The starting design was an 84-residue minibinder against a YbjN domain-containing protein from Gloeobacterales. It sat with its third and fourth helices across a mostly helical face of the target.

Target sequence: MTTHAGSVSSEELQLSTHREEVEAVIDSLAVEGSVRFTQLPESDQGLMWIFKYGTVRVFVVMSGETDDDTLTIWAPVLKLPVAPDKSTALFEQLLRSNWLETWEARFCLREDEVALHTMRTLDSIDPAEISRAITIVATLADEYDEVLIEQFGGGAP

Starting binder: SELSEEELEELFEKLFSSFDLSDEEIEVLRKIAFADSEEDIPLEDALSGRSVLDKVLQSGLGKEIRKGKKVFLRVMRKIKRRLR

Predicted complex (target, then binder):
């Protein structure tokens, strides 16, 4: 809810803010009691949620509230390193999966972890797109976390 | 590993019975889930299935998706492969 009286902006014509839309999706997915929220100190407007879905931890970041800000979601599934002789096979499988197996998400490397990841701007985003992005990353990560470790080794993130 | 036909049917019913879907919507998802090849799925069914999955994703029943995640992902992937 805004505190501005006497005018209506495009952001005020929404039934809910993007923050509220993200929170609703997270609440529908998260293991009870697992949601952590923080404001990012290095970003004036940045927000981060962390929650558990099945066996994985999912991270959701909004960089701010403007159309040019981004919604970023990722969920780690495997901690590197893996054995050197398995590394090429792992990365090839991840890249091939990114083509048609991960919908709008993709496997990425972030620091020493393989993670499912998606990012887009907030421009024209709607509640269905927010729901799909978070749910798809969470569901794929939950499916693949144990599978990849069993097949290639590495650690649990 | 791969779902047996019995496991696929069980998970399909478990997942989609939880959502407010018409008989026609469920049947579209069934055609997709049980197709032998994504090439066998008519284009109109793949497009309809995408719309039905968006309805499922907007339902607020995310924990129910986890209960049938293998069939959810199977349907999603067949749609993606068919519409590529």

On the binder's helix 3, Asp54 formed a salt bridge with target Arg132, and Leu57 lay against target Arg132 and Thr135. Helix 4 ran from the target's Leu29 and Tyr53, past its acidic Asp142 and Glu143, to its Leu100, Glu101 and Trp103. All structures here were computed, as was every verdict on whether a change helped, hurt or preserved binding; nothing was measured.

The first step was G60L/L73M. The binder's Gly60, in the loop between those helices, only grazed target Ser28, while Leu73 rested on target Thr139, Leu140 and Glu143. According to the prediction, the pair made the binder far worse at holding the target, so the starting design remained the current lead. No reliable pose emerged. The turn may have needed glycine's backbone freedom, or methionine may have fitted less well than leucine, but the two changes could not be separated.

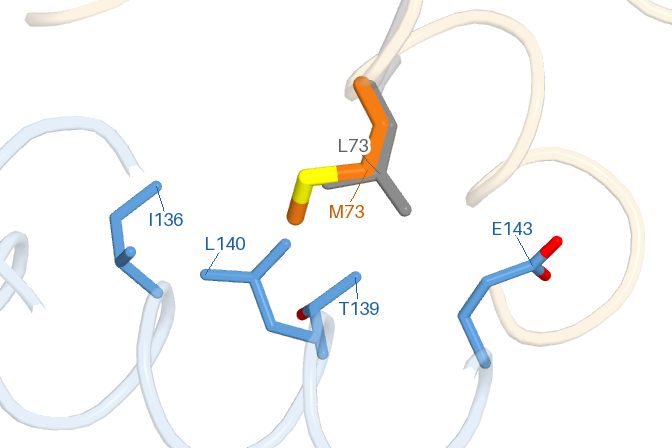
L73M laid onto the earlier pose near target Ile136, Thr139, Leu140 and Glu143, with the old side chain gray, the new one orange and target residues blue. Only one of the repeated predictions is pictured each time, with dashes for its possible hydrogen bonds; the description keeps to bonds found in a majority of the models.

Next came K80Q, near the end of helix 4. Lys80 lay against target Leu100 and Trp103 and hydrogen-bonded to the Trp103 backbone. The computed binding call was a gain, and the variant became the current lead. Gln80 made the same contacts, while binder Arg77 lost its salt bridge with target Glu101, so the contacts did not explain the improvement. Possibly a neutral amide sat more comfortably than a charge between those hydrophobic side chains.

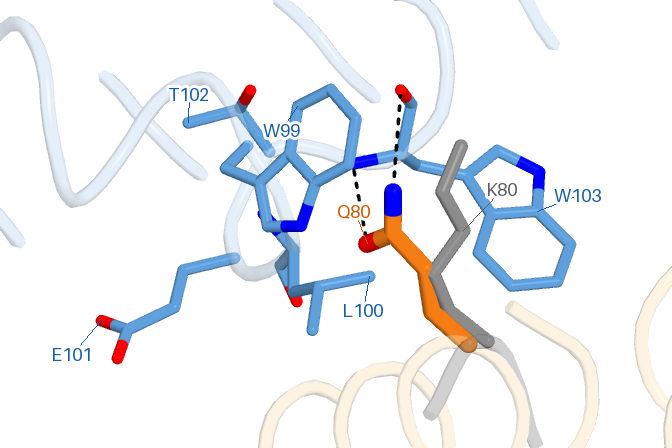
K80Q beside the target segment from Trp99 to Trp103.

P42A replaced a binder loop proline that had no persistent contact with the target. The variant was expected to lose much of its affinity and was dropped. It could not be placed on the target with confidence. Since proline restricts the backbone, it may have helped hold the binder in shape from outside the interface.

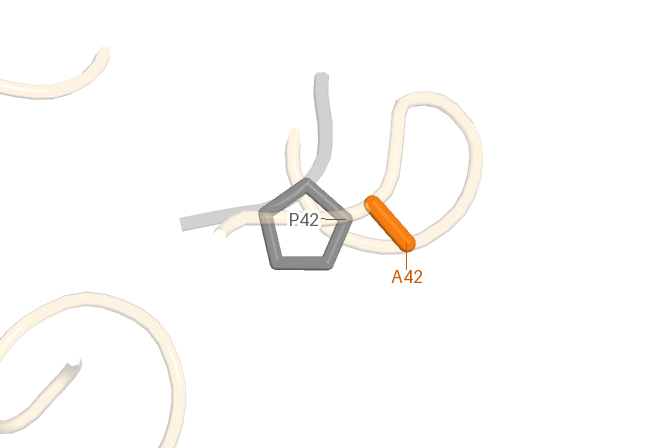
P42A laid onto the earlier pose, with no target residue close enough to draw.

K63Y changed a lysine early in helix 4 that leaned on target Leu29 and hydrogen-bonded to the backbone of target Ala30. The prediction made this binder much worse at holding the target, and Lys63 stayed. Again there was no trustworthy pose. A slender, flexible lysine can reach a backbone carbonyl where a rigid ring may not fit.

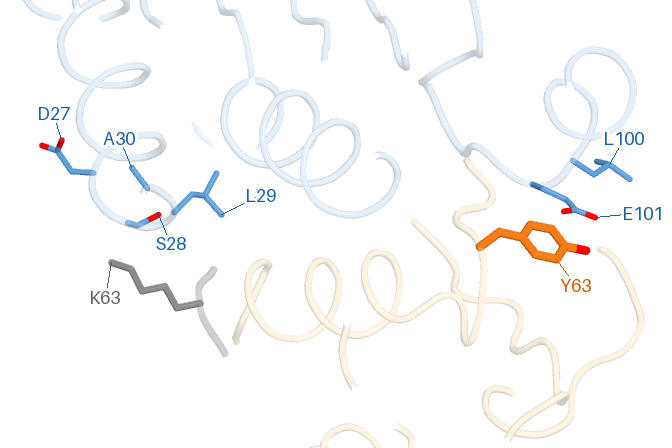
K63Y laid onto the earlier pose near target Asp27, Ser28, Leu29 and Ala30.

The following step was R66F. The binder's Arg66 lay along target Tyr53, Gly54 and Asp142, formed a salt bridge with Asp142 and hydrogen-bonded to Tyr53 through its own backbone. The modelled call was a loss, and the change was set aside. Phe66 still touched Tyr53 and Gly54, but the Tyr53 hydrogen bond and the Asp142 contacts vanished, along with binder Lys69's bond to the Asp142 backbone. New hydrogen bonds from binder Lys63 to target Asp27 and Ser28 apparently could not make up for the missing charge pair.

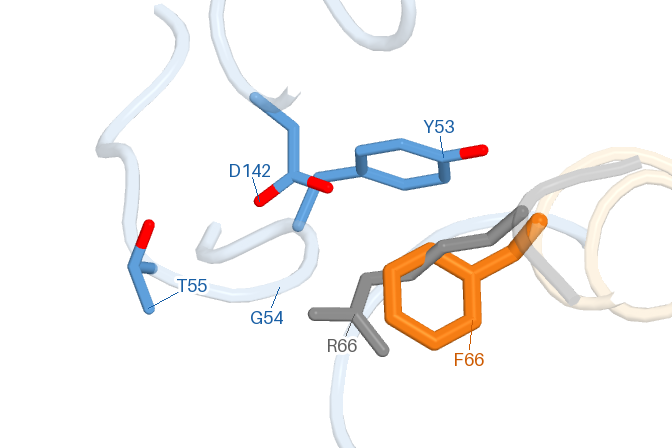
R66F among target Tyr53, Gly54, Thr55 and Asp142.

K69R/L73Y altered the middle of helix 4. Lys69 had salt bridges with target Asp142 and Glu143 and a hydrogen bond to the Asp142 backbone, and Leu73 sat on target Thr139, Leu140 and Glu143. This variant was predicted to lose a great deal of affinity, and neither change was kept. Arg69 retained only the Asp142 salt bridge. Tyr73 hydrogen-bonded to target Tyr144 but left Thr139, and binder Lys70 lost its salt bridge with Glu143. The bulkier pair probably disturbed the charge pairing, though either could have been responsible.

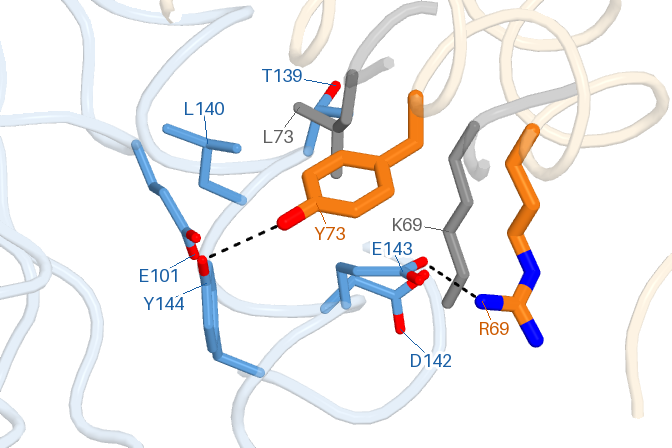
K69R/L73Y facing target Thr139, Leu140, Asp142, Glu143 and Tyr144.

Q58M moved to the end of helix 3, where Gln58 touched target Ala128. According to the prediction, it improved the binder's hold, and it joined K80Q in the current lead. Met58 covered target Pro127 as well as Ala128, and binder Gly62 and Lys63 gained backbone hydrogen bonds with target Ser28. A long, flexible, nonpolar side chain plausibly made fuller use of that small hydrophobic patch.

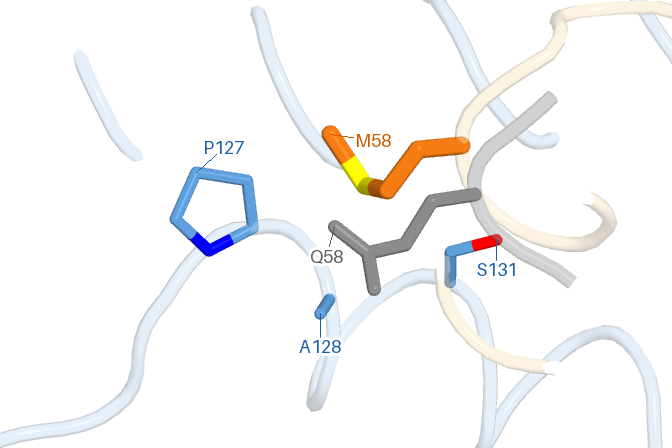
Q58M next to target Pro127, Ala128 and Ser131.

S1N changed the binder's first residue, a serine with no lasting target contact. The computed call was essentially no change, so the current lead stood. Asn1 did not engage the target either, as one might expect of a polar swap at a free chain end.

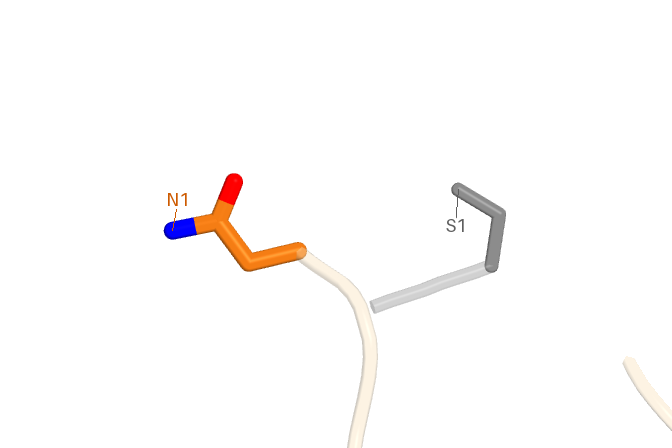
S1N with the old binder laid onto the new pose and no target residue near enough to draw.

Then came M58E/L61K. Met58 lay on target Pro127 and Ala128, and the loop residue Leu61 just brushed target Ser28. The variant was predicted to gain substantially in affinity and became the current lead. Glu58 still touched Ala128, but also lay along target Arg132, formed a salt bridge with it and hydrogen-bonded through its backbone to target Ser131. Lys61 had no regular target contact. Binder Leu53 and Asp54 now engaged target Trp103, although Asp54 also came near the like-charged target Glu104, and the backbone bonds to Ser28 disappeared. The new salt bridge was a likely contributor, but replacing a little-used leucine with a polar residue may also have helped.

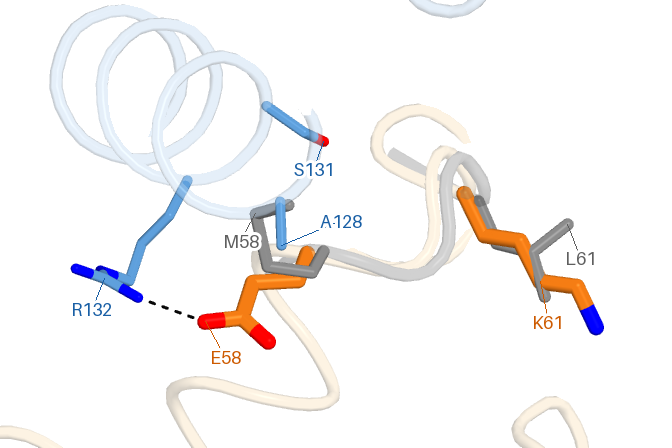
M58E/L61K with the old binder laid onto the new pose, near target Ala128, Ser131 and Arg132.

R50K/E58S changed both Arg50, which rested on target Trp103, and Glu58, with its contacts to target Ala128, Ser131 and Arg132. The prediction had this binder holding the target far less well, and it was discarded. Lys50 still touched Trp103. Ser58 hydrogen-bonded to Arg132 and the Ala128 backbone but could not form a salt bridge, and binder Lys69 lost its own with target Glu143. Giving up reach and charge at position 58 probably hurt, though R50K may have contributed.

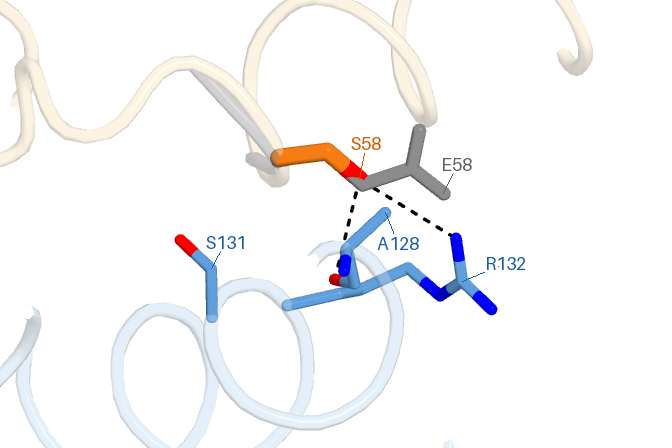
E58S beside target Ala128, Ser131 and Arg132.

E58D alone shortened the glutamate that spanned target Ala128, Ser131 and Arg132 by one methylene. The modelled call was a large loss, so Glu58 remained. Asp58 kept the salt bridge and the Ala128 contact, but no longer lay along Arg132 or made the backbone bond to Ser131. Charge alone therefore seemed insufficient, and length probably mattered too, which would also fit methionine's earlier showing.

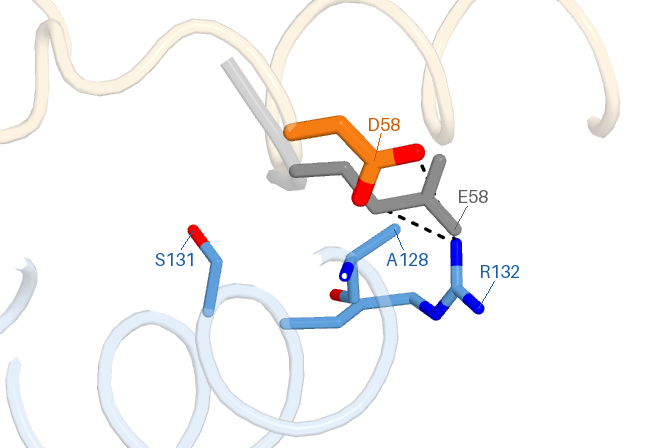
E58D near target Ala128, Ser131 and Arg132.

E58D/M76I paired that same replacement of Arg132's glutamate partner with a change at binder Met76, which touched target Trp103. This variant was expected to lose affinity heavily and was not taken forward. Asp58 contacted Arg132 but again lacked the Ser131 bond. Ile76 still met Trp103, while binder Leu53 and Asp54 lost contact with it. Since E58D had done so poorly alone, all one could say of M76I was that it provided no rescue.

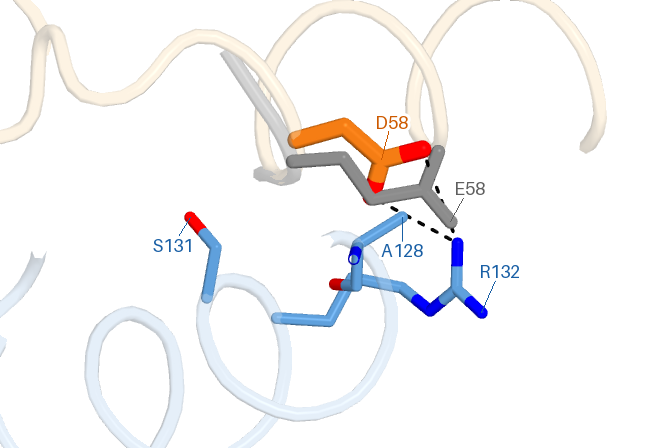
E58D, from the E58D/M76I variant, with target Ala128, Ser131 and Arg132.

Q80F returned to helix 4. In the current lead, Gln80 hydrogen-bonded to the backbone of target Trp99, Thr102 and Trp103, and nestled against Leu100, Glu101 and Trp103. According to the prediction, the change greatly weakened the binder's hold, and Gln80 was retained. Phe80 touched the whole stretch from Trp99 to Trp103 but made none of the hydrogen bonds. The ring likely covered polar backbone groups without satisfying them, whereas both lysine and glutamine had offered a donor.

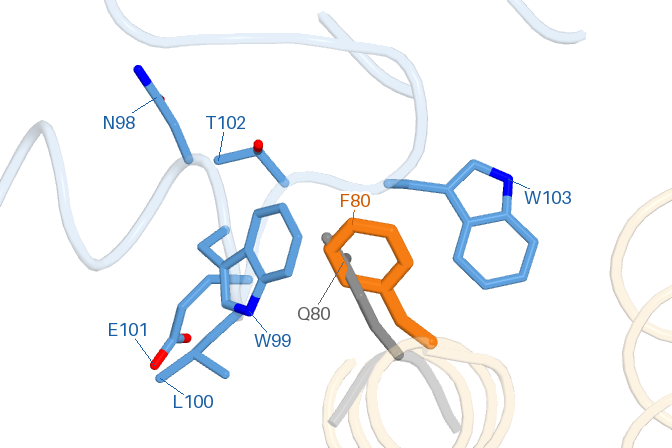
Q80F against the target segment from Asn98 to Trp103.

F72K put a charge in place of binder Phe72, which at this point rested on target Thr139. The computed call was a severe loss, and the current lead was unchanged. No convincing pose was found. Lysine presumably could not replace the ring's nonpolar packing, whether against the target or within the binder.

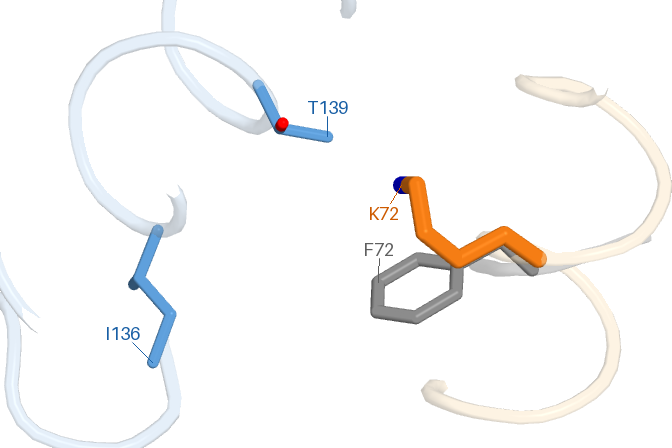
F72K laid onto the earlier pose near target Ile136 and Thr139.

L57Q/E58W changed adjacent helix 3 residues. Leu57 lay on target Arg132, Thr135 and Ile136, Glu58 touched Ala128 and paired with Arg132, and both made backbone hydrogen bonds to Ser131. The variant was predicted to lose much affinity and was left behind. Gln57 made no stable contact, and Trp58 took over the surface leucine had covered. Binder Asp54 also lost its hydrogen bond to target Trp103. The helix appeared to have shifted, with the ring failing to compensate for the leucine and the salt bridge together.

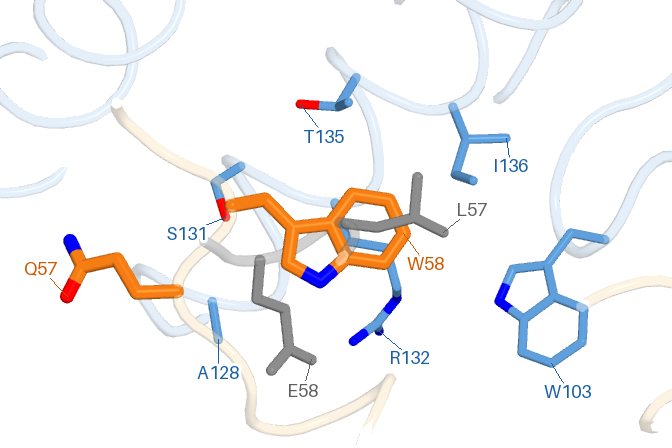
L57Q/E58W among target Trp103, Ala128, Ser131, Arg132, Thr135 and Ile136.

I79V trimmed a methyl group from binder Ile79, which touched target Trp103. The prediction left the binder about as good at holding the target as before, so the current lead kept Ile79. Val79 still reached Trp103, and binder Met76 and Lys70 picked up contacts with target Ile136 and Glu143, respectively. Either branched hydrophobic residue seemed adequate there.

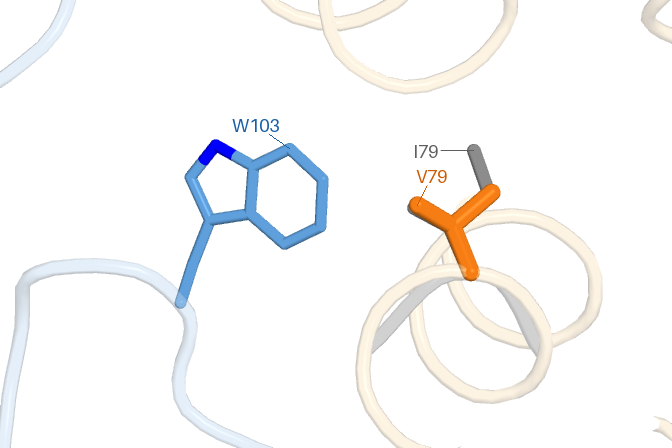
I79V beside target Trp103.

The best design overall was the one produced by the M58E/L61K step, carrying Q58E/L61K/K80Q relative to the start. It had a confidently modelled interface and was predicted to bind far better than the starting design.

Final binder: SELSEEELEELFEKLFSSFDLSDEEIEVLRKIAFADSEEDIPLEDALSGRSVLDKVLESGKGKEIRKGKKVFLRVMRKIQRRLR

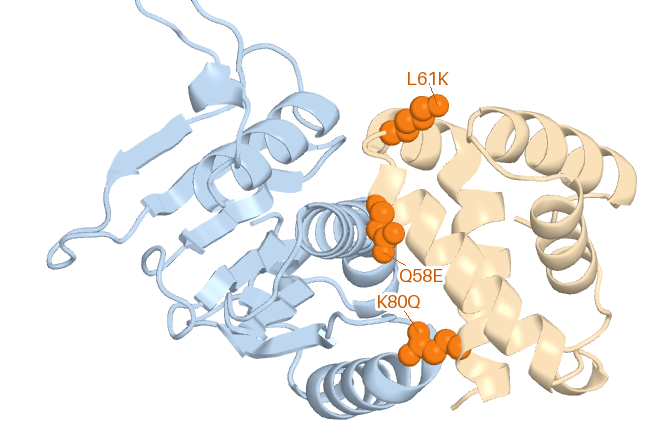
The whole final complex, with the target pale blue, the binder pale orange and the side chains that differ from the start as orange spheres.

For this target, the predictions favored a binder with nonpolar packing framed by well-placed charges. On helix 3, that meant Leu57 over target Thr135 and Ile136, with Asp54 and a full-length glutamate at 58 pairing with target Arg132. On helix 4, it meant a flexible Lys63 at the target's Leu29 and Ala30, positive Arg66 and Lys69 facing Asp142 and Glu143, and a nonpolar Phe72 at Thr139. Target Trp103 was surrounded by the binder's Arg50, Leu53, Met76 and Ile79, with valine tolerated at 79. Position 80 did best with a neutral amide that could hydrogen-bond to the neighboring target backbone, flanked by Arg77 and Arg81 pairing with target Glu101.

The predictions went against aromatic rings at 63, 66 and 80, a shorter side chain at 58, a positive charge at 72, and the loss of Pro42 despite its distance from the target. Changes to Arg50, Leu57, Gly60, Lys69, Leu73 and Met76 fared poorly only as parts of pairs, so the case for keeping each of those was less certain.